Scientist: The target is an ADP ribosyltransferase domain-containing protein from Lactobacillus.

Target sequence: MAISKYTSSDSYKINAALRHGEELDDDMKNLQYYLDSALTKLPKYDGDKPLQRDYFFTPDGAMEFMQQFTDGDEFMDKAYISSSKGHYGEGTEQVHVTIVKSETGRDISKYNSDEKEVLFARNTKFRVSNIKLGDDDIWYMDWSEIVE

Starting minibinder: MGYEDLTPEEQALFERIERRHPGFTPINQEQLAVLIALLREDGDPTADEAYEALNENMFDYAMSRPPRSAAEQRAQLRYAREQAVARYRRRRQ

A model of the two together, with the target as the first chain:
């Protein structure tokens, strides 16, 4: 099952390949095809709580990641983005993203053990706002999904 | 796992990386898994080669899905080790 396959080590493989523009092998092409199909059939997240995405980088990785964002600008992630209905980094993350508006995020909580995951399909666009480095040395920013 | 639980070889590599890259501390399971894999592959990788392999691997890992179970974590750590070794080998060629 594609969602179960994505929630294994295959998320690393497929997301790295998509982000780097690499050709997918046949197994990853099948995963992409069936995962994209499954995501169109699952319910959209329609809850009132913002979604959370924490990133656990090296210091150099965090700086590299944050360099791509400018407050008020748009960006698109070529890979799938996993998010959570609840908090989970608890101060150990280097970047804390709040997704304040989800238009197309799909609730996949039935398919994983934490029961909180919302997954965004590849090529989802967001507008970035409220970029700041907190007193706790954690980068914060808000993402608001853009649908064209 | 803390610093005192590392082997002398792991401690030595960690200290060399810290001296070359101040502010970096590989204290989580993913970072330690990568360091162990590099030591097993080369026995004595340079601090810069190890750091580059670790940094690239951790960037891609951070952009993946955080694990939700022990079984998922073990699978991700195994893959992280494999990728770190592959990246290290490519850098040496």
């Amino acid at each position: 099952m594609a969602i179960s396959k994505y929630t294994s080590s295959d998320s690393y493989k497929i997301n790295a390949a998509l982000r780097h523009g690499e050709e997918l092998d046949d197994d990853m092409k099948n995963l992409q095809y069936y995962l994209d199909s499954a995501l169109t059939k699952l319910p959209k997240y329609d809850g009132d709580k913002p979604l959370q995405r924490d990133y656990f980088f090296t210091p150099d990785g965090a700086m590299e990641f944050m360099q791509q964002f400018t407050d008020g600008d748009e960006f698109m992630d070529k890979a799938y983005i996993s998010s959570s209905k609840g908090h989970y980094g608890e101060g150990t993350e280097q970047v804390h993203v709040t997704i304040v508006k989800s238009e197309t995020g799909r609730d996949i909580s039935k398919y994983n053990s934490d029961e909180k995951e919302v997954l965004f399909a590849r090529n989802t666009k967001f507008r970035v706002s409220n970029i700041k480095l907190g007193d706790d040395d954690i980068w914060y920013m808000d993402w608001s999904e853009i649908v064209e | 796992m803390g610093y005192e639980d590392l082997t002398p070889e792991e401690q030595a590599l960690f200290e060399r990386i810290e001296r070359r890259h101040p502010g970096f501390t590989p204290i989580n399971q993913e970072q330690l898994a990568v360091l162990i894999a590099l030591l097993r592959e080369d026995g004595d990788p340079t601090a810069d080669e190890a750091y580059e392999a670790l940094n690239e691997n951790m960037f891609d890992y951070a952009m993946s899905r955080p694990p939700r179970s022990a079984a998922e974590q073990r699978a991700q750590l195994r893959y992280a080790r494999e990728q770190a070794v592959a990246r290290y080998r490519r850098r040496r060629q």

Colleague: All structures and binding effects here are predicted by computation, not measured in a laboratory.

Scientist: The first mutant is R87H, in the binder's fourth helix, where arginine grazes target Y12. How does it fare?

Colleague: It ranks lower than the starting design, which remains the incumbent. No reliable binding pose emerges, and so faint a contact hardly explains why.

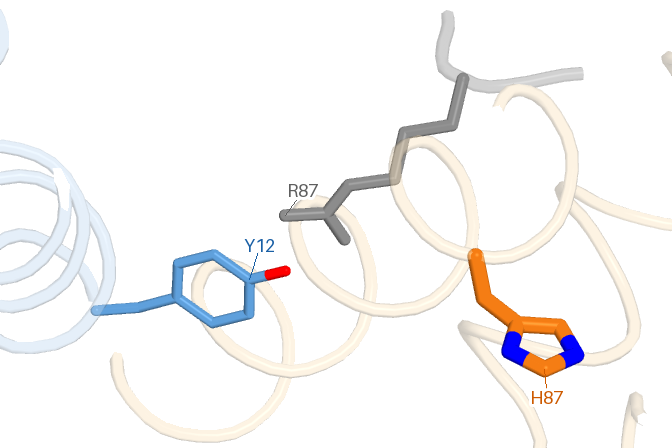
R87H overlaid on the earlier pose near target Y12, with the old side chain gray, the new one orange and target residues blue. Each close-up shows one of several predicted models, with close polar atoms joined by dashes; the discussion ignores those that don't recur across predictions.

Scientist: What about F59Y with R68M? In the third helix, F59 rests against target F57, G61, E64 and F65. Loop residue R68 pairs with target D114 and hydrogen-bonds through its backbone to S113.

Colleague: The ranking hardly moves. Tyrosine keeps the ring's contacts, while methionine only brushes D114, suggesting that this salt bridge is dispensable.

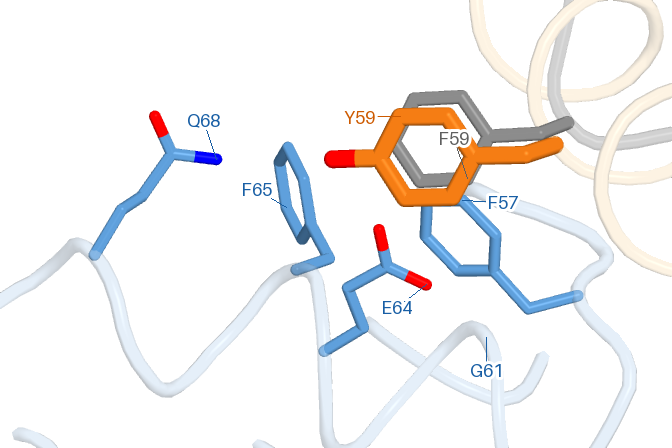
F59Y with target F57, G61, E64, F65 and Q68.

Scientist: Suppose R68Y replaces that arginine, alongside Y79F in the fourth helix, where tyrosine lies against target Y12 and K13.

Colleague: That ranks level with the incumbent. Y68 leans on D114 without a charge pair, and F79 keeps both neighbours, so the ring probably matters more than its hydroxyl.

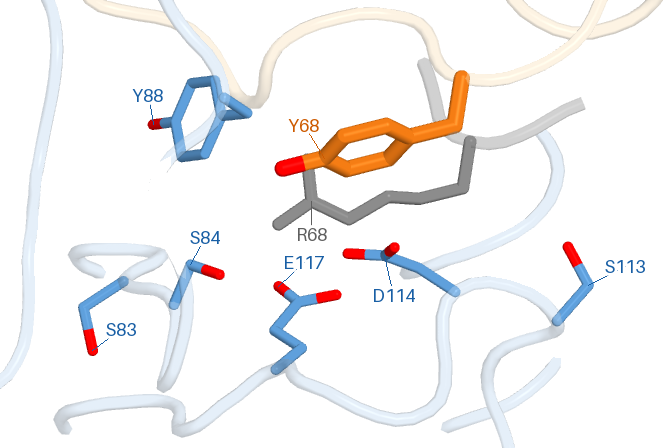
R68Y with target Y88, S113, D114 and E117.

Scientist: And R65D? This loop arginine touches target Y6, T7 and S82, hydrogen-bonds through its backbone to S11, and forms a salt bridge with E117.

Colleague: It ranks lower, with no dependable pose. In this design, swapping a long positive side chain for a short acid beside E117 plausibly costs both packing and attraction.

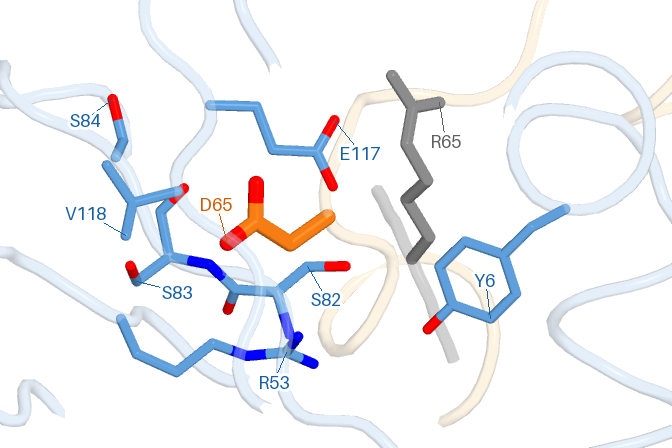
R65D overlaid on the earlier pose, with target Y6, S82 and E117.

Scientist: Take R65K at the same site, plus Y51Q. That third-helix tyrosine hydrogen-bonds to the target's D60.

Colleague: The pair ranks lower and cannot be placed with confidence. Lysine keeps the charge but lacks arginine's broad, flat tip, and glutamine has less reach than tyrosine. Either could be responsible.

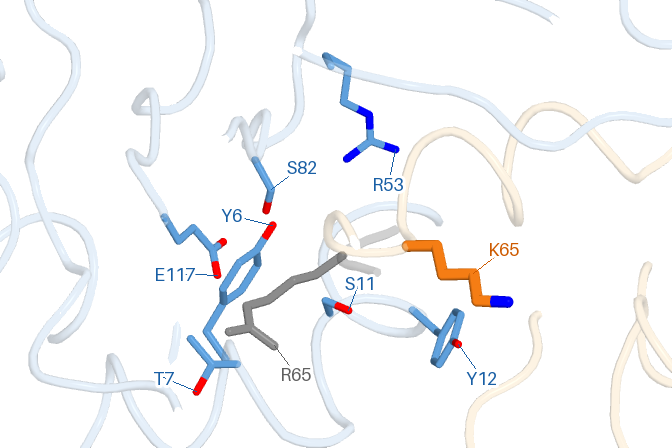
R65K with target Y6, T7, S11, S82 and E117.

Scientist: How about N57Q and M63H, both in the third helix? N57 hydrogen-bonds to target Y12, while M63 nestles among target R19, Y55, F57 and F65.

Colleague: This mutant ranks lower, its pose uncertain. A rigid, polar histidine may suit that aromatic pocket less than flexible methionine, though N57Q could also contribute.

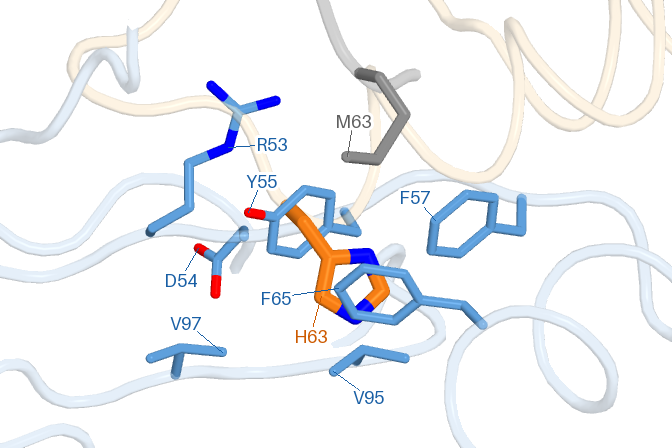
M63H overlaid on the earlier pose, with target Y55, F57 and F65.

Scientist: In the same helix, M58L comes with D60Y. M58 lies against target T58. The binder's D60 touches target Y12 and A16, pairs with R19 and hydrogen-bonds to H20.

Colleague: Together they rank lower, without a trustworthy pose. Replacing a small acid beside R19 and H20 with a bulky ring seems costly, but leucine's effect cannot be separated out.

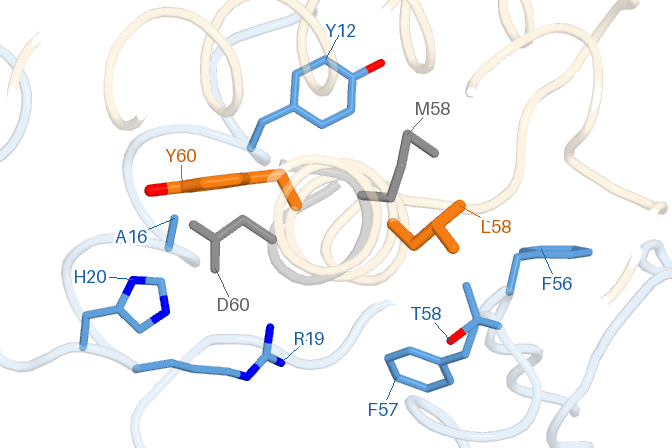
D60Y and M58L with target Y12, A16, R19, H20 and T58.

Scientist: What does F24L do? This loop phenylalanine has no consistent contact with the target.

Colleague: It ranks far higher and becomes the incumbent. L24 only skims target P59, but binder H21 gains a hydrogen bond to target D60, and binder N28 and L54 settle against T58. Some contacts go, including binder R68's salt bridge with D114. Perhaps the smaller side chain lets this edge of the binder sit closer.

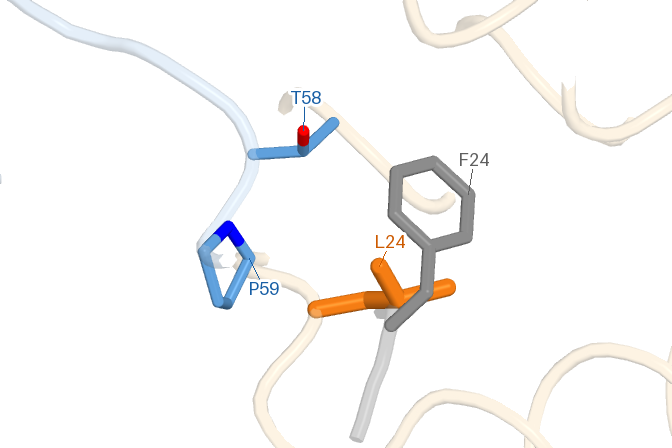
F24L with target T58 and P59.

Scientist: Next is M58R, changing the methionine that lies against target T58.

Colleague: The mutant ranks far lower, and no convincing pose is found. A charged group may be poorly accommodated where methionine supplies nonpolar packing.

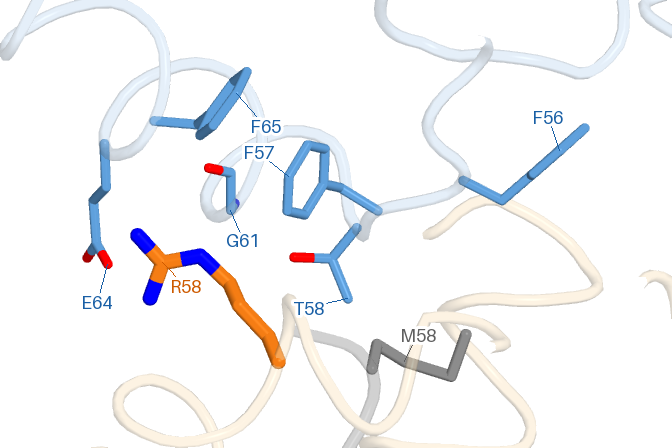
M58R overlaid on the earlier pose, with target F56, F57 and T58.

Scientist: And N28Q, in the second helix? That asparagine also touches target T58.

Colleague: Its rank is essentially unchanged. Glutamine keeps T58 and reaches target F57's backbone with a hydrogen bond, but binder H21 and L54 lose their contacts. The gains and losses may cancel.

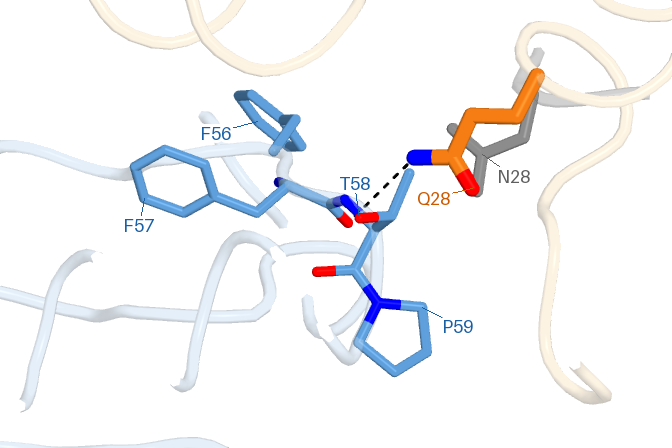
N28Q with target F56, F57, T58 and P59.

Scientist: Consider P22D with Y79F. The loop proline just brushes target P59, and the tyrosine covers target Y12 and K13.

Colleague: They rank far lower, leaving the pose unresolved. Since Y79F is tolerated in an earlier mutant, suspicion falls on P22D, which could loosen the loop or bring an acid near target D60. That remains an inference.

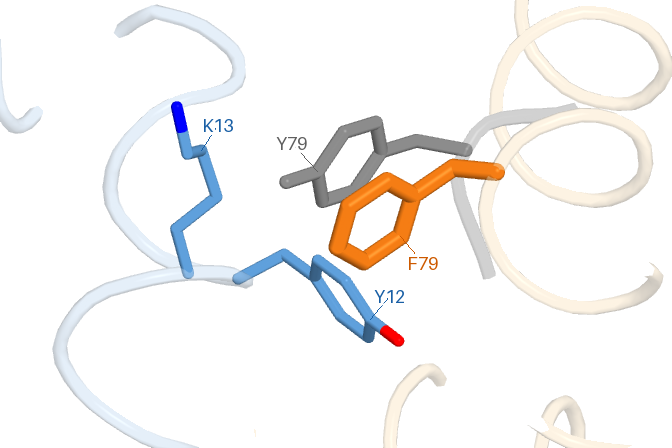
Y79F overlaid on the earlier pose, with target Y12 and K13.

Scientist: What if R65D accompanies A84V? R65 now touches target Y6, T7, S11 and S82, bonds to T7's backbone and pairs with E117. A84, in the fourth helix, makes no stable contact.

Colleague: This time the ranking holds about even. V84 stays off the target. D65 hydrogen-bonds to Y6 and touches S82, though it sits near the like-charged E117. Binder R68 takes over the salt bridge to E117, which may compensate in this design.

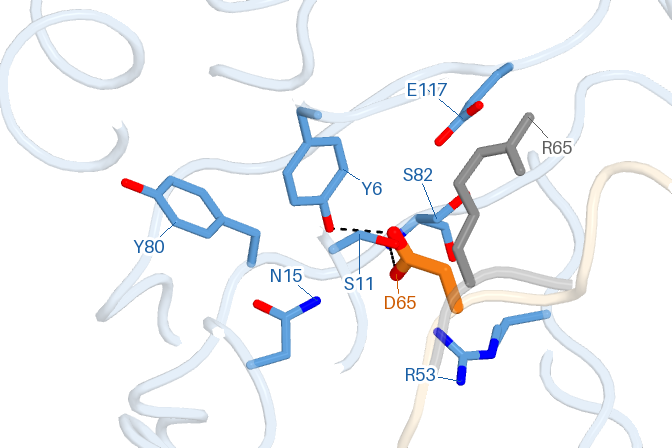
R65D with target Y6, R53, S82 and E117.

Scientist: Now L38T with F59Y. L38, in the second helix, has no regular target contact, and F59 currently touches target F57 and F65.

Colleague: The pair ranks higher, so both mutations enter the incumbent. T38 stays clear of the target, while Y59 adds G61 and E64 to the ring's contacts. That broader fit may help, but F59Y with R68M makes no difference earlier, and neither mutation is tested alone.

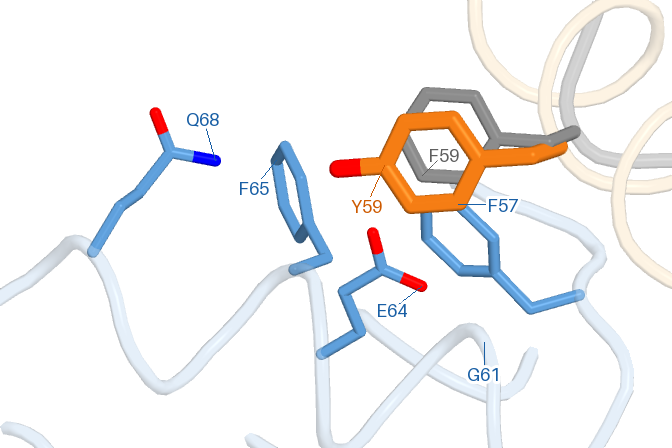
F59Y with target F57, G61, E64, F65 and Q68.

Scientist: What about G2S, near the binder's N terminus, where glycine has no lasting target contact?

Colleague: It ranks about the same. Serine makes none either, as expected so far from the interface.

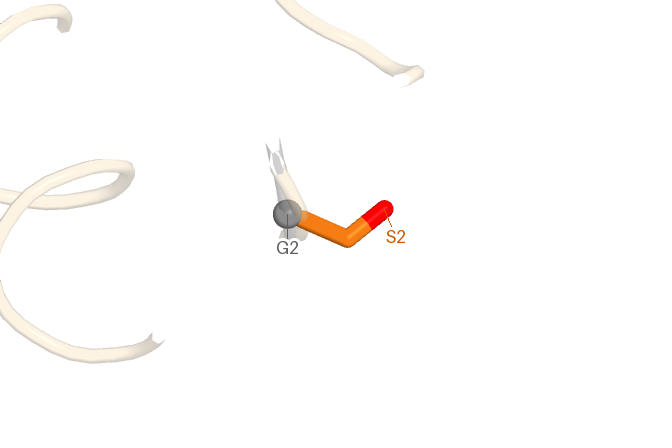
G2S, with no target residue close enough to draw.

Scientist: Then N28F with R65K, changing the asparagine against target T58 and the arginine stretching from Y6 to E117?

Colleague: That combination ranks far lower. F28 still touches T58, and K65 keeps S82 and the E117 salt bridge but loses Y6, T7 and S11. Binder N55 also trades its hydrogen bond to T58 for one to E64. Charge alone apparently does not reproduce arginine's contacts, though the bulky phenylalanine may be the real problem.

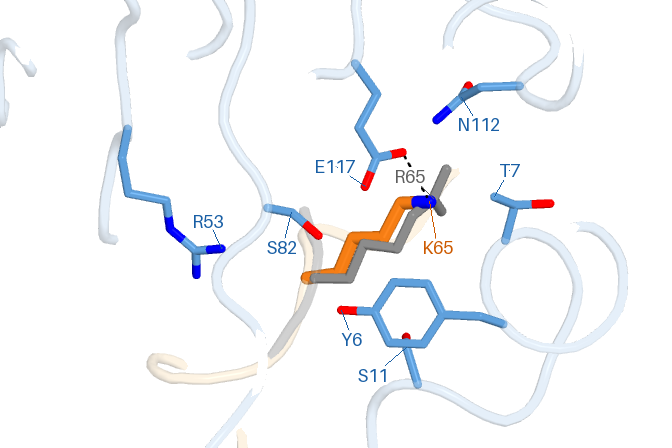
R65K with target Y6, T7, S11, S82 and E117.

Scientist: How does A62L fare? This third-helix alanine touches target F57 and hydrogen-bonds through its backbone to R53.

Colleague: Leucine ranks far lower. It keeps both contacts and adds target Y55, but binder M63 loses Y55 and its backbone bond to R19, and binder M58 shifts off T58. The extra bulk seems to displace well-seated neighbours.

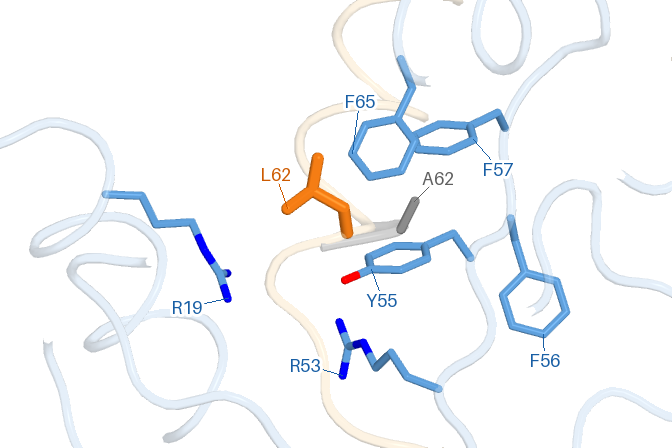
A62L with target R19, R53, Y55 and F57.

Scientist: And A80H? This fourth-helix alanine makes no persistent contact with the target.

Colleague: It ranks higher and joins the incumbent. Histidine reaches target Y12, which binder Y79 also touches. Its ring probably fills open space and covers more of that tyrosine.

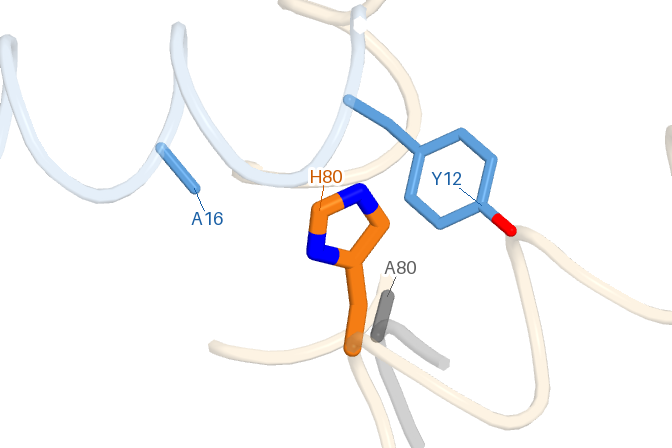
A80H with target Y12 and A16.

Scientist: What of R65D alone on this incumbent, removing the arginine that lies along target Y6, T7, S11 and S82 and pairs with E117?

Colleague: The two rank about equally, so arginine stays. D65 again bonds to Y6 and touches S82, while binder R68 pairs with E117. That substitute bridge may explain why the later designs tolerate a mutation that the starting design does not.

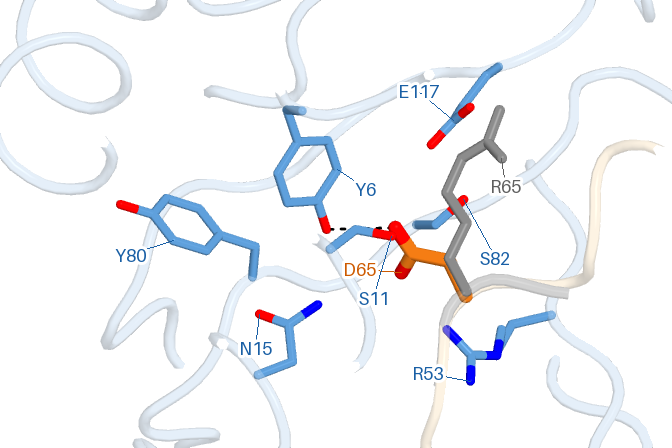
R65D with target Y6, R53, S82 and E117.

Scientist: Which design comes out best overall?

Colleague: The one carrying F24L, L38T, F59Y and A80H. It ranks far higher than the start, with a confidently predicted interface.

Final sequence: MGYEDLTPEEQALFERIERRHPGLTPINQEQLAVLIATLREDGDPTADEAYEALNENMYDYAMSRPPRSAAEQRAQLRYHREQAVARYRRRRQ

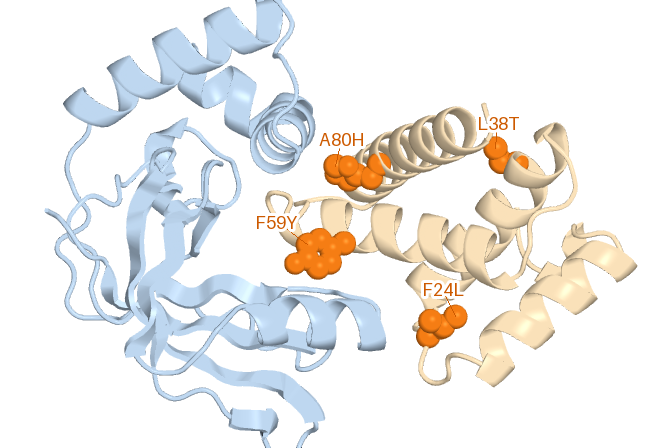
The final complex, with the target pale blue, the binder pale orange and side chains that differ from the start as orange spheres.

Scientist: What does this target want from a binder?

Colleague: The predictions favor a snug third helix against target F57 and F65, with an aromatic ring at binder 59, a small alanine at 62 and methionine at 63. Binder residues 62 and 64 hold target R53 through their backbones. At the edges, binder M58 and an amide at 28 meet target T58, binder H21 and Y51 bond to target D60, and the binder's own D60 bonds to H20.

They also favor rings at binder 79 and 80 against target Y12, and leucine over phenylalanine at 24, probably for its indirect effect. Target E117 appears to want a positive partner, supplied by binder R65 or, in the later aspartate mutants, R68.

The clearest things to avoid are leucine at binder 62, arginine at 58 and histidine at 87, although the last is unexplained. P22D, N28F, Y51Q, N57Q, M58L, D60Y, M63H and R65K deserve caution, but each ranks lower only as part of a pair, so its individual cost is unknown.